The target is a transcription regulator PadR N-terminal domain-containing protein.

Target sequence: MSENYKKEIVQRITKNLLDIQLLNLIQAQPSIWGYRIKKKVEADFNIKLRHGALYPMLNSLEQRGFIAGKKQKESGRARKGYIVTKEGKKYLQSYNAILREQLKTSENQ

Starting binder sequence: DNNDANILVSYFRNLAKTFTAKELRKLYLIFKKIIGGLAKDSGDPQYAKDHEDAFDKILKIVEDKEAKAAAEAAQQ

Predicted structure:
Amino acid sequence: MSENYKKEIVQRITKNLLDIQLLNLIQAQPSIWGYRIKKKVEADFNIKLRHGALYPMLNSLEQRGFIAGKKQKESGRARKGYIVTKEGKKYLQSYNAILREQLKTSENQ
Amino acid sequence: DNNDANILVSYFRNLAKTFTAKELRKLYLIFKKIIGGLAKDSGDPQYAKDHEDAFDKILKIVEDKEAKAAAEAAQQ
Repeated sequence: MSENYKKEIVQRITKNLLDIQLLNLIQAQPSIWGYRIKKKVEADFNIKLRHGALYPMLNSLEQRGFIAGKKQKESGRARKGYIVTKEGKKYLQSYNAILREQLKTSENQ
Repeated sequence: DNNDANILVSYFRNLAKTFTAKELRKLYLIFKKIIGGLAKDSGDPQYAKDHEDAFDKILKIVEDKEAKAAAEAAQQ
């Protein structure tokens, strides 16, 4: 297998899993706002996000209907917090259920 | 890169909340292959070991939890 394709495939897998983990993080801390999301993602997942990498991810999830932005005040400042929508919760549940089903069909069950 | 491996560990840790040890062992074999490839590219001989240790710790916690539950059920 080409070394270039192996790296590309791994990056696509981990990008998709990062979206899943972002949804899990927001579901665990409803109305968490963007700056705190970045800090918590880096701490909880032990990763480093490039400058500006988080907001395109959040925008994509919002456009897909999996999260919703809600304006809120914290320390007198207006900030955009996020919640996981009903559709986002269904997506999370389906993702894990499909994985679990695939693991059950393994010959080494 | 460290991000890729660490994302895999974080997802595995999240699944450990609801998946059985048997399911996690199957998934670990897949993730171990991915980590092995990343370790080869990194040039750091401790890279694979550190991430494999993280998976092993997570598995141990789930296995111990299942063993405790089985022991308690046997007392019922």

All structures and changes in binding described here come from a computational model, and none has been measured.

The first design makes the binder edits F19L and L27F. Phe19, in a loop, rests against the target's Asn96, Leu99, Arg100 and Leu103, and Leu27 in helix 2 shares the two leucines. Predicted affinity falls sharply, and the edits are dropped. The model cannot place the binder reliably, which suggests that ring and leucine are not interchangeable on this patch.

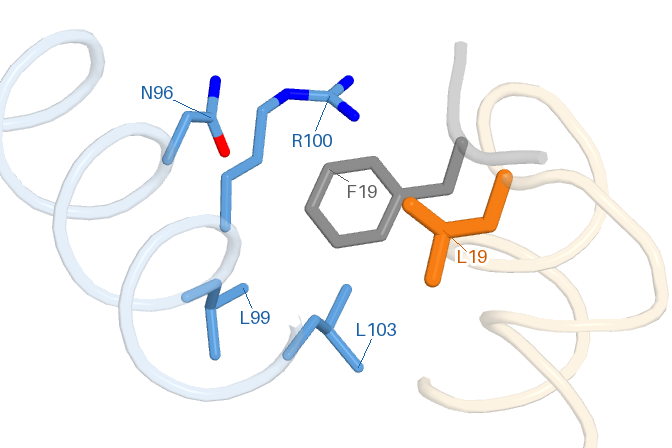
F19L is shown with the old side chain in gray, the new one in orange, and the target's Asn96, Leu99, Arg100 and Leu103 in blue. Dashes in these pictures mark polar contacts in a single prediction; some don't hold up in repeat predictions, and the text doesn't count them.

The next design combines F31Y and K40R in helix 2 with H51F in helix 3. None of the original residues touches the target consistently. The combination is predicted to diminish binding greatly and is set aside. No dependable bound arrangement emerges, and the starting contacts do not explain why.

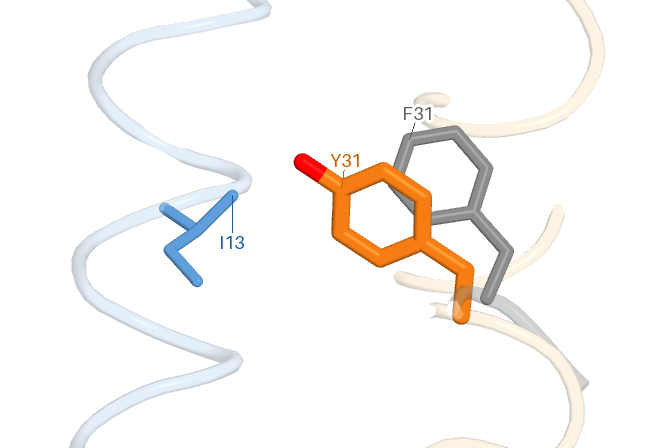
F31Y is shown beside the target's Ile13.

F19G, E23N and K26R alter one cluster. Alongside the Phe19 ring, the binder's Glu23 forms a salt bridge with target Arg100, and its Lys26 hydrogen-bonds to the backbone of target Leu103. By the model, this design is far less likely to bind, so the starting sequence stands. Its placement is uncertain, but losing a ring and a charge together plausibly removes much of the grip around target Arg100.

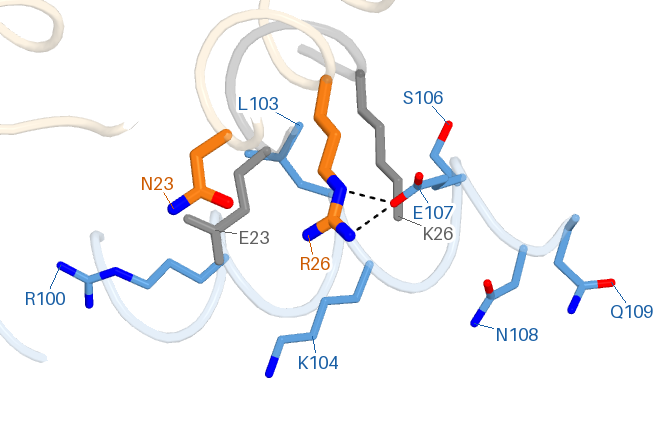
K26R and E23N appear with target residues including Arg100, Leu103 and Glu107.

In helix 1, D4E lengthens an aspartate that touches target Val10 and hydrogen-bonds to target Thr14, while I7A trims an isoleucine lying against the target's Thr14, Leu17 and Leu18. Predicted affinity falls steeply, and neither edit is kept. The model finds no convincing complex. Alanine may leave the leucines uncovered, or glutamate may overreach the hydrogen bond.

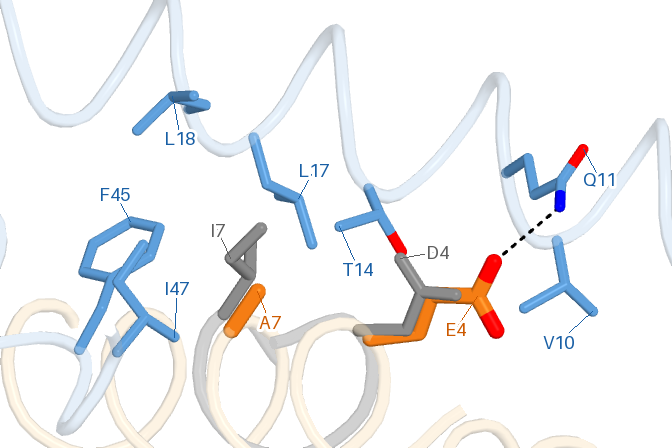
D4E and I7A are shown with target residues including Val10, Thr14, Leu17 and Leu18.

D4P and F19H replace the partner of target Thr14 and the ring against the target's Leu99 and Leu103. The pair is predicted to diminish binding severely and is discarded. The binder has no well-defined position. Proline cannot supply aspartate's side-chain hydrogen bond, and histidine is more polar than phenylalanine, so either patch could suffer.

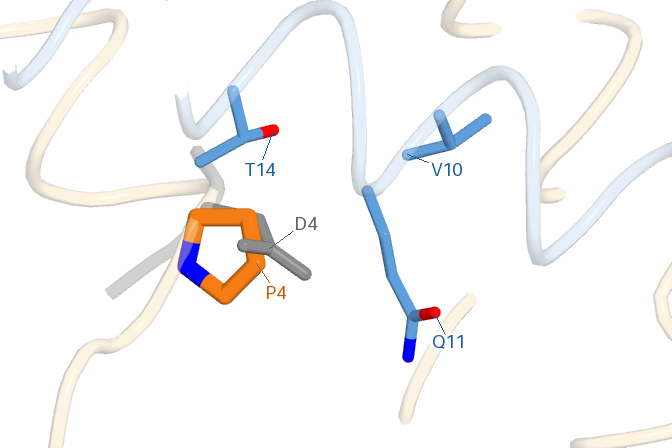
D4P is shown near the target's Val10, Gln11 and Thr14.

A21G in helix 2 and K65L in helix 3 change residues with no lasting target contact. Predicted affinity rises greatly, making this the best design so far and the base for further edits. Neither new residue engages the target, but helix 1 adjusts. Its Asp4 trades target Val10 for Gln11, its Ile7 trades target Leu17 for Ile47, and its backbone hydrogen bond to target Gln21 passes from Ser10 to Tyr11. These shifts do not readily explain the gain, which may come indirectly from the binder's fold.

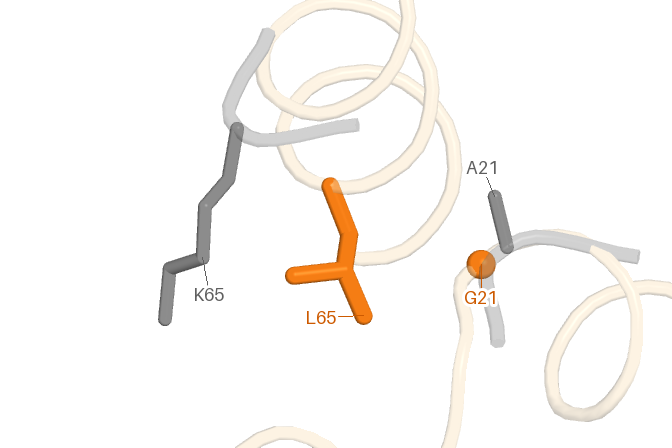
A21G and K65L are shown, with no target residue near enough to draw.

S10N changes a helix 1 serine that hydrogen-bonds to target Gln21 and touches target Phe45, and D44I replaces a loop aspartate paired with target Lys7. Predicted affinity is essentially unchanged, and the edits are not adopted. Asn10 preserves the serine's contacts, Ile44 leans on the lysine without a salt bridge, and the binder's Lys26 regains its hydrogen bond to the backbone of target Leu103. The bridge may be dispensable, or its loss offset.

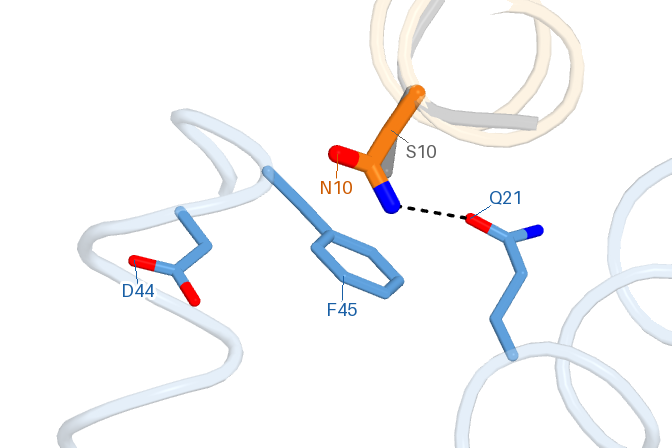
S10N is shown with the target's Gln21, Asp44 and Phe45.

Y11L, F19T and H51M replace three rings. The binder's Tyr11 meets the target's Leu17, Gln21 and Tyr95, hydrogen-bonding to that tyrosine; its Phe19 covers the patch around target Leu99; and its His51 now touches target Val10. The model rates this design much less likely to bind, and it is dropped. Leu11 keeps only target Leu17, Thr19 disengages, and Met51 merely grazes the valine. The replacements probably cannot cover the surfaces that the rings do.

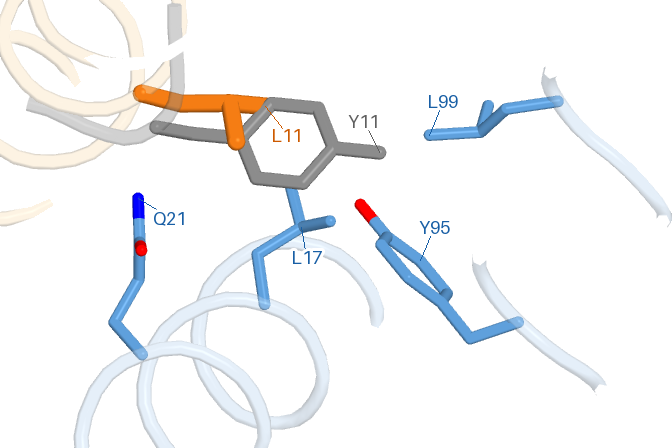
Y11L appears among the target's Leu17, Gln21, Tyr95 and Leu99.

L27Q makes a polar substitution against the target's Leu99 and Leu103, and Y47F removes the hydroxyl from a helix 3 ring lying on the target's Lys7 and Val10. Predicted affinity falls, leaving the best design so far in place. Gln27 retains only target Leu103, whereas Phe47 keeps its partners and adds target Gln11. An amide on a hydrophobic patch is a plausible cause, although the edits are not separated.

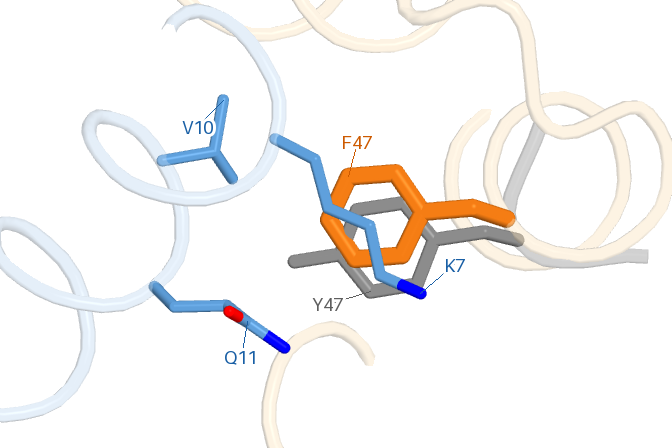
Y47F is shown with the target's Lys7, Val10 and Gln11.

In helix 2, L27I reshapes the side chain on those same target leucines, and A39V enlarges one that only brushes target Val10. The design is about as likely to bind, by the model, and is not carried forward. Ile27 holds both leucines, Val39 settles against the valine, and the binder's Phe31 and Ile35 reach target Leu17 and Ile13, respectively. Extra hydrophobic contact alone seems insufficient for a gain.

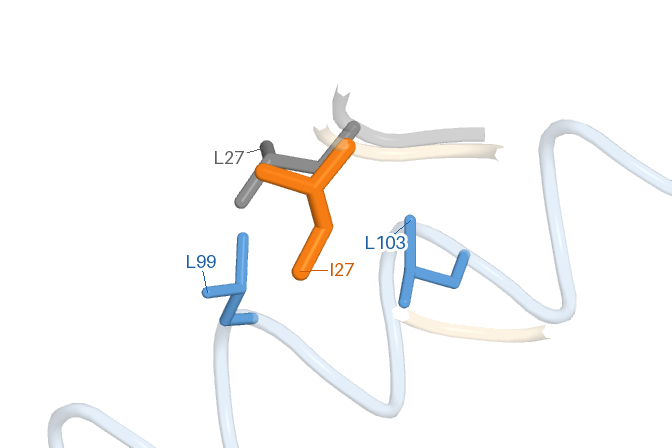
L27I is shown against the target's Leu99 and Leu103.

N3M, Y11M and N14L all lie in helix 1. Asn3 touches target Ile47 and hydrogen-bonds to the backbone of target Lys48, Tyr11 spans the target's Leu17, Gln21 and Tyr95, and Asn14 meets target Asn24. A large fall in predicted affinity rules the set out. Met3 loses the hydrogen bond, Met11 keeps only target Leu17, and Leu14 stays on the asparagine. The binder's Asn6 also slips from target Asn46 to Phe45. The lost polar contacts may help align this helix.

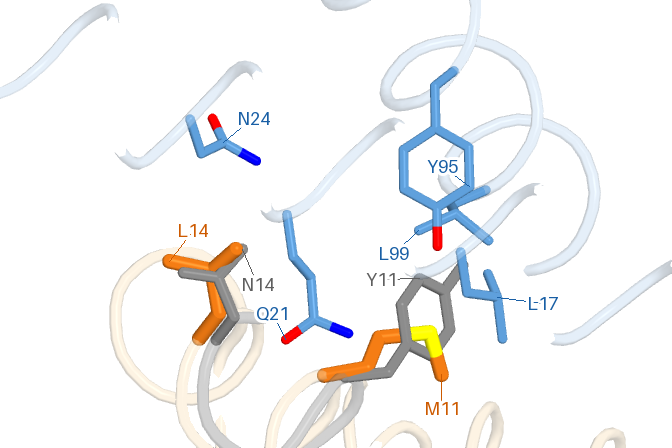
Y11M and N14L appear with the target's Leu17, Gln21, Asn24, Tyr95 and Leu99.

I7F enlarges a residue set among the target's Thr14, Leu18 and Ile47. With it come S42L, at a loop serine touching the target's Asn4 and Lys7, and Y47V, at the ring on the target's Lys7 and Val10. Together they are predicted to diminish binding greatly and are rejected. The modelled complex is too uncertain to read contacts from. Crowding at binder position 7 and lost coverage at 47 are both possible.

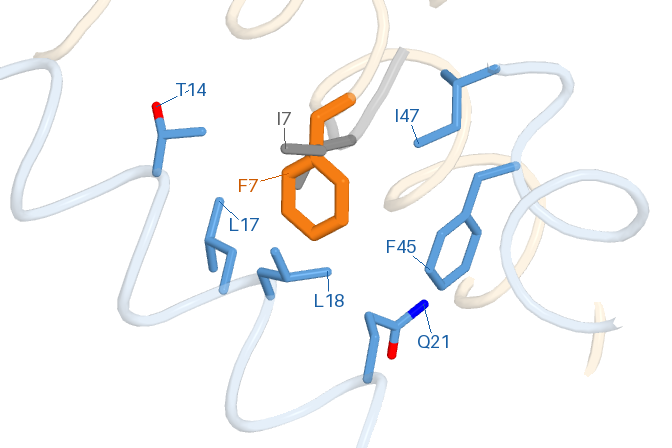
I7F is shown among target residues including Thr14, Leu17, Leu18 and Ile47.

S10D and N14K put charges where helix 1 meets the target's Gln21, Phe45 and Asn24, while L38A shortens a helix 2 residue on the target's Lys6 and Val10. Predicted affinity falls a long way, and the edits are left behind. Asp10 keeps the serine's contacts, Lys14 leaves target Asn24, and Ala38 loses target Val10. Reduced packing may be responsible, as may placing an acid near the target's Asp44.

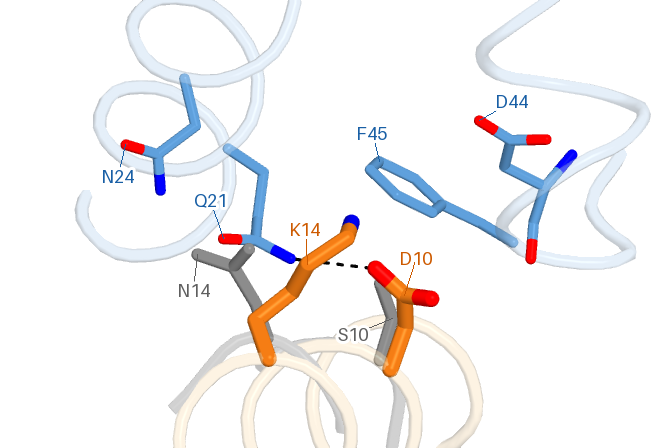
S10D and N14K are shown with the target's Gln21, Asn24, Asp44 and Phe45.

E23A removes the glutamate paired with target Arg100, and I30H changes a helix 2 residue that skims the target's Leu103 and Ser106. The model finds this design less likely to bind, so it is not kept. Ala23 only brushes target Leu103, and the arginine loses both the salt bridge and its hydrogen bond to the backbone of binder Thr18. The glutamate may hold the arginine in position for that bond.

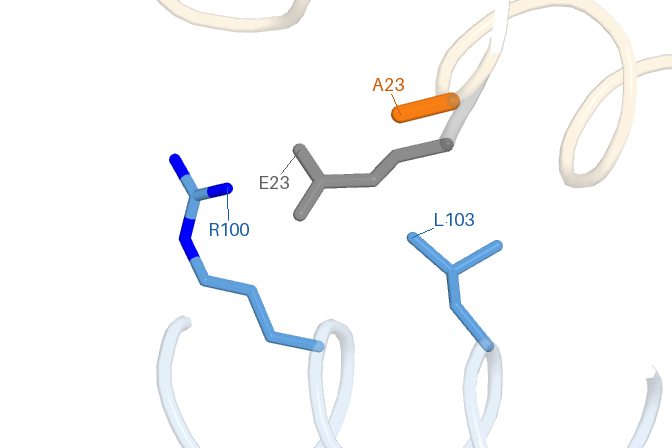
E23A is shown beside the target's Arg100 and Leu103.

F31Y and H51F return, this time with D50N in helix 3. Phe31 lightly touches target Leu17, His51 lies on target Val10, and Asp50 has no regular target partner. The edits are predicted to boost binding, and this becomes the best design so far. The new residues keep the same contact pattern. Elsewhere, binder Ile7 regains target Leu17 and binder Glu23 adds target Leu103, though binder Tyr11 loses its hydrogen bonds. Phenylalanine may suit the valine better than histidine does. Since both ring edits fared badly alongside K40R in the starting sequence, any benefit apparently depends on context.

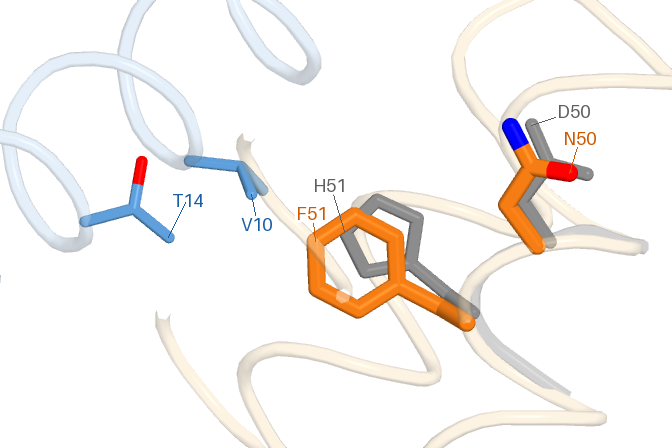
H51F and D50N appear with the target's Val10 and Thr14.

On that new base come N14E, E23M and Y47P. Asn14 grazes the target's Gln21 and Asn24, Glu23 pairs with target Arg100, and Tyr47 covers the target's Lys7 and Val10. Predicted affinity falls heavily, and the design is discarded. Glu14 packs more closely and Met23 adds target Lys104, but the salt bridge disappears and Pro47 loses hold of the target. The backbones of binder Asp41 and Ser42 also release target Asn4, suggesting that proline distorts helix 3 and the loop before it.

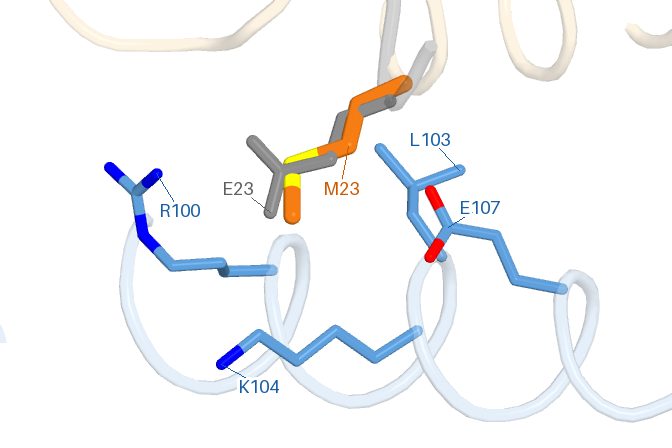
E23M is shown with the target's Arg100, Leu103, Lys104 and Glu107.

F19H revisits the ring on the target's Asn96, Leu99, Arg100 and Leu103, while D41Q neutralizes a helix 2 aspartate paired with target Lys6. The two are predicted to diminish binding and are not retained. His19 makes only glancing contact with the arginine, and Gln41 stays against the lysine without a salt bridge. A need for a large nonpolar ring would fit every substitution at binder position 19, although none comes alone.

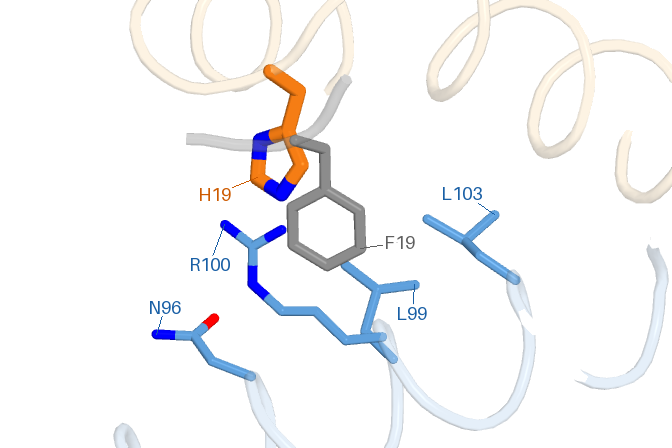
F19H is shown facing the target's Asn96, Leu99, Arg100 and Leu103.

N6L replaces a helix 1 asparagine that hydrogen-bonds to the backbone of target Asn46, and D44E lengthens the acid paired with target Lys7. By the model, binding becomes far less likely, and the best design so far stands. Glu44 keeps the salt bridge. Leu6 touches the target's Asn46 and Ile47 without the hydrogen bond, and binder Asp4 loses its bond to target Thr14. Disturbed polar anchoring of helix 1 seems the likelier cause.

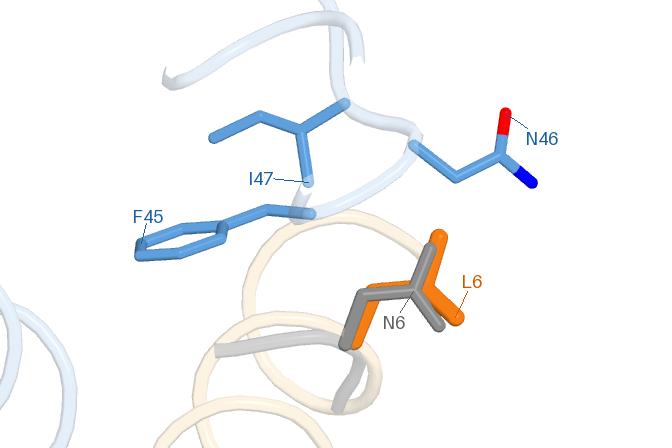
N6L appears beside the target's Phe45, Asn46 and Ile47.

S10A removes the hydroxyl bonded to target Gln21, D41E extends the acid paired with target Lys6, and F51W enlarges the ring on target Val10. Predicted affinity holds roughly level, and the edits are not taken up. Ala10 keeps only target Phe45, Glu41 touches the lysine without a salt bridge, and Trp51 adds target Thr14. The lost polar contacts may matter little, or the larger ring may compensate.

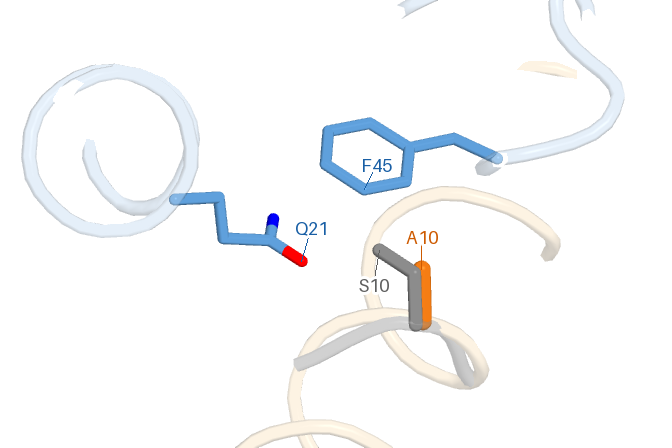
S10A is shown with the target's Gln21 and Phe45.

The best design overall carries A21G, F31Y, D50N, H51F and K65L. Its predicted affinity is far above that of the start, and its interface is modelled with confidence.

Final binder sequence: DNNDANILVSYFRNLAKTFTGKELRKLYLIYKKIIGGLAKDSGDPQYAKNFEDAFDKILKIVEDLEAKAAAEAAQQ

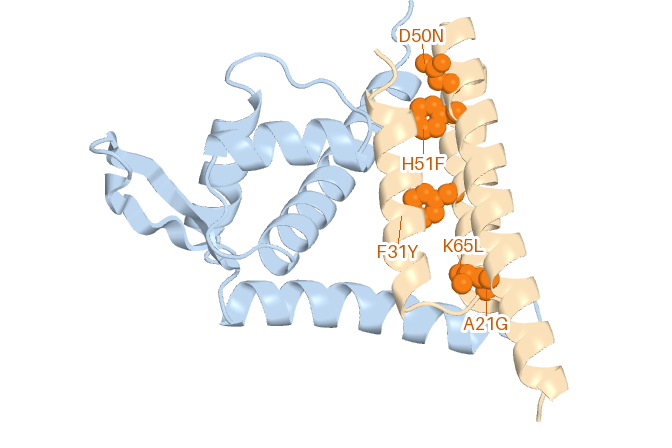
The final complex is shown with the target in pale blue, the binder in pale orange, and side chains that differ from the start as orange spheres.

The predictions favor a binder that covers three areas of this target, though the preference at any single position is inferred from grouped edits. Along helix 1, they favor a branched hydrophobic Ile7 and an aromatic Tyr11 over the target's Leu17, Leu18 and Tyr95. Short polar residues appear to anchor that helix, with Asn3 and Asn6 bonding to the target backbone at Lys48 and Asn46, and Asp4 to target Thr14. Around the target's Leu99, Arg100 and Leu103, the favored binder residues are a nonpolar ring at 19, an acid at 23, and leucine or isoleucine at 27. Near the target's Lys6, Lys7 and Val10, they are leucine at 38 and aromatic rings at 47 and 51.

Binder position 10 accepts small neutral side chains, and the salt bridges from 41 and 44 appear negotiable. Positions away from the interface also deserve attention, since the largest predicted gain comes from editing 21 and 65 together. The predictions disfavor designs that replace Tyr11 or Phe19, resize Ile7, neutralize Glu23, make position 27 polar, put proline at 4 or 47, or exchange the polar anchors of helix 1 for hydrophobic side chains.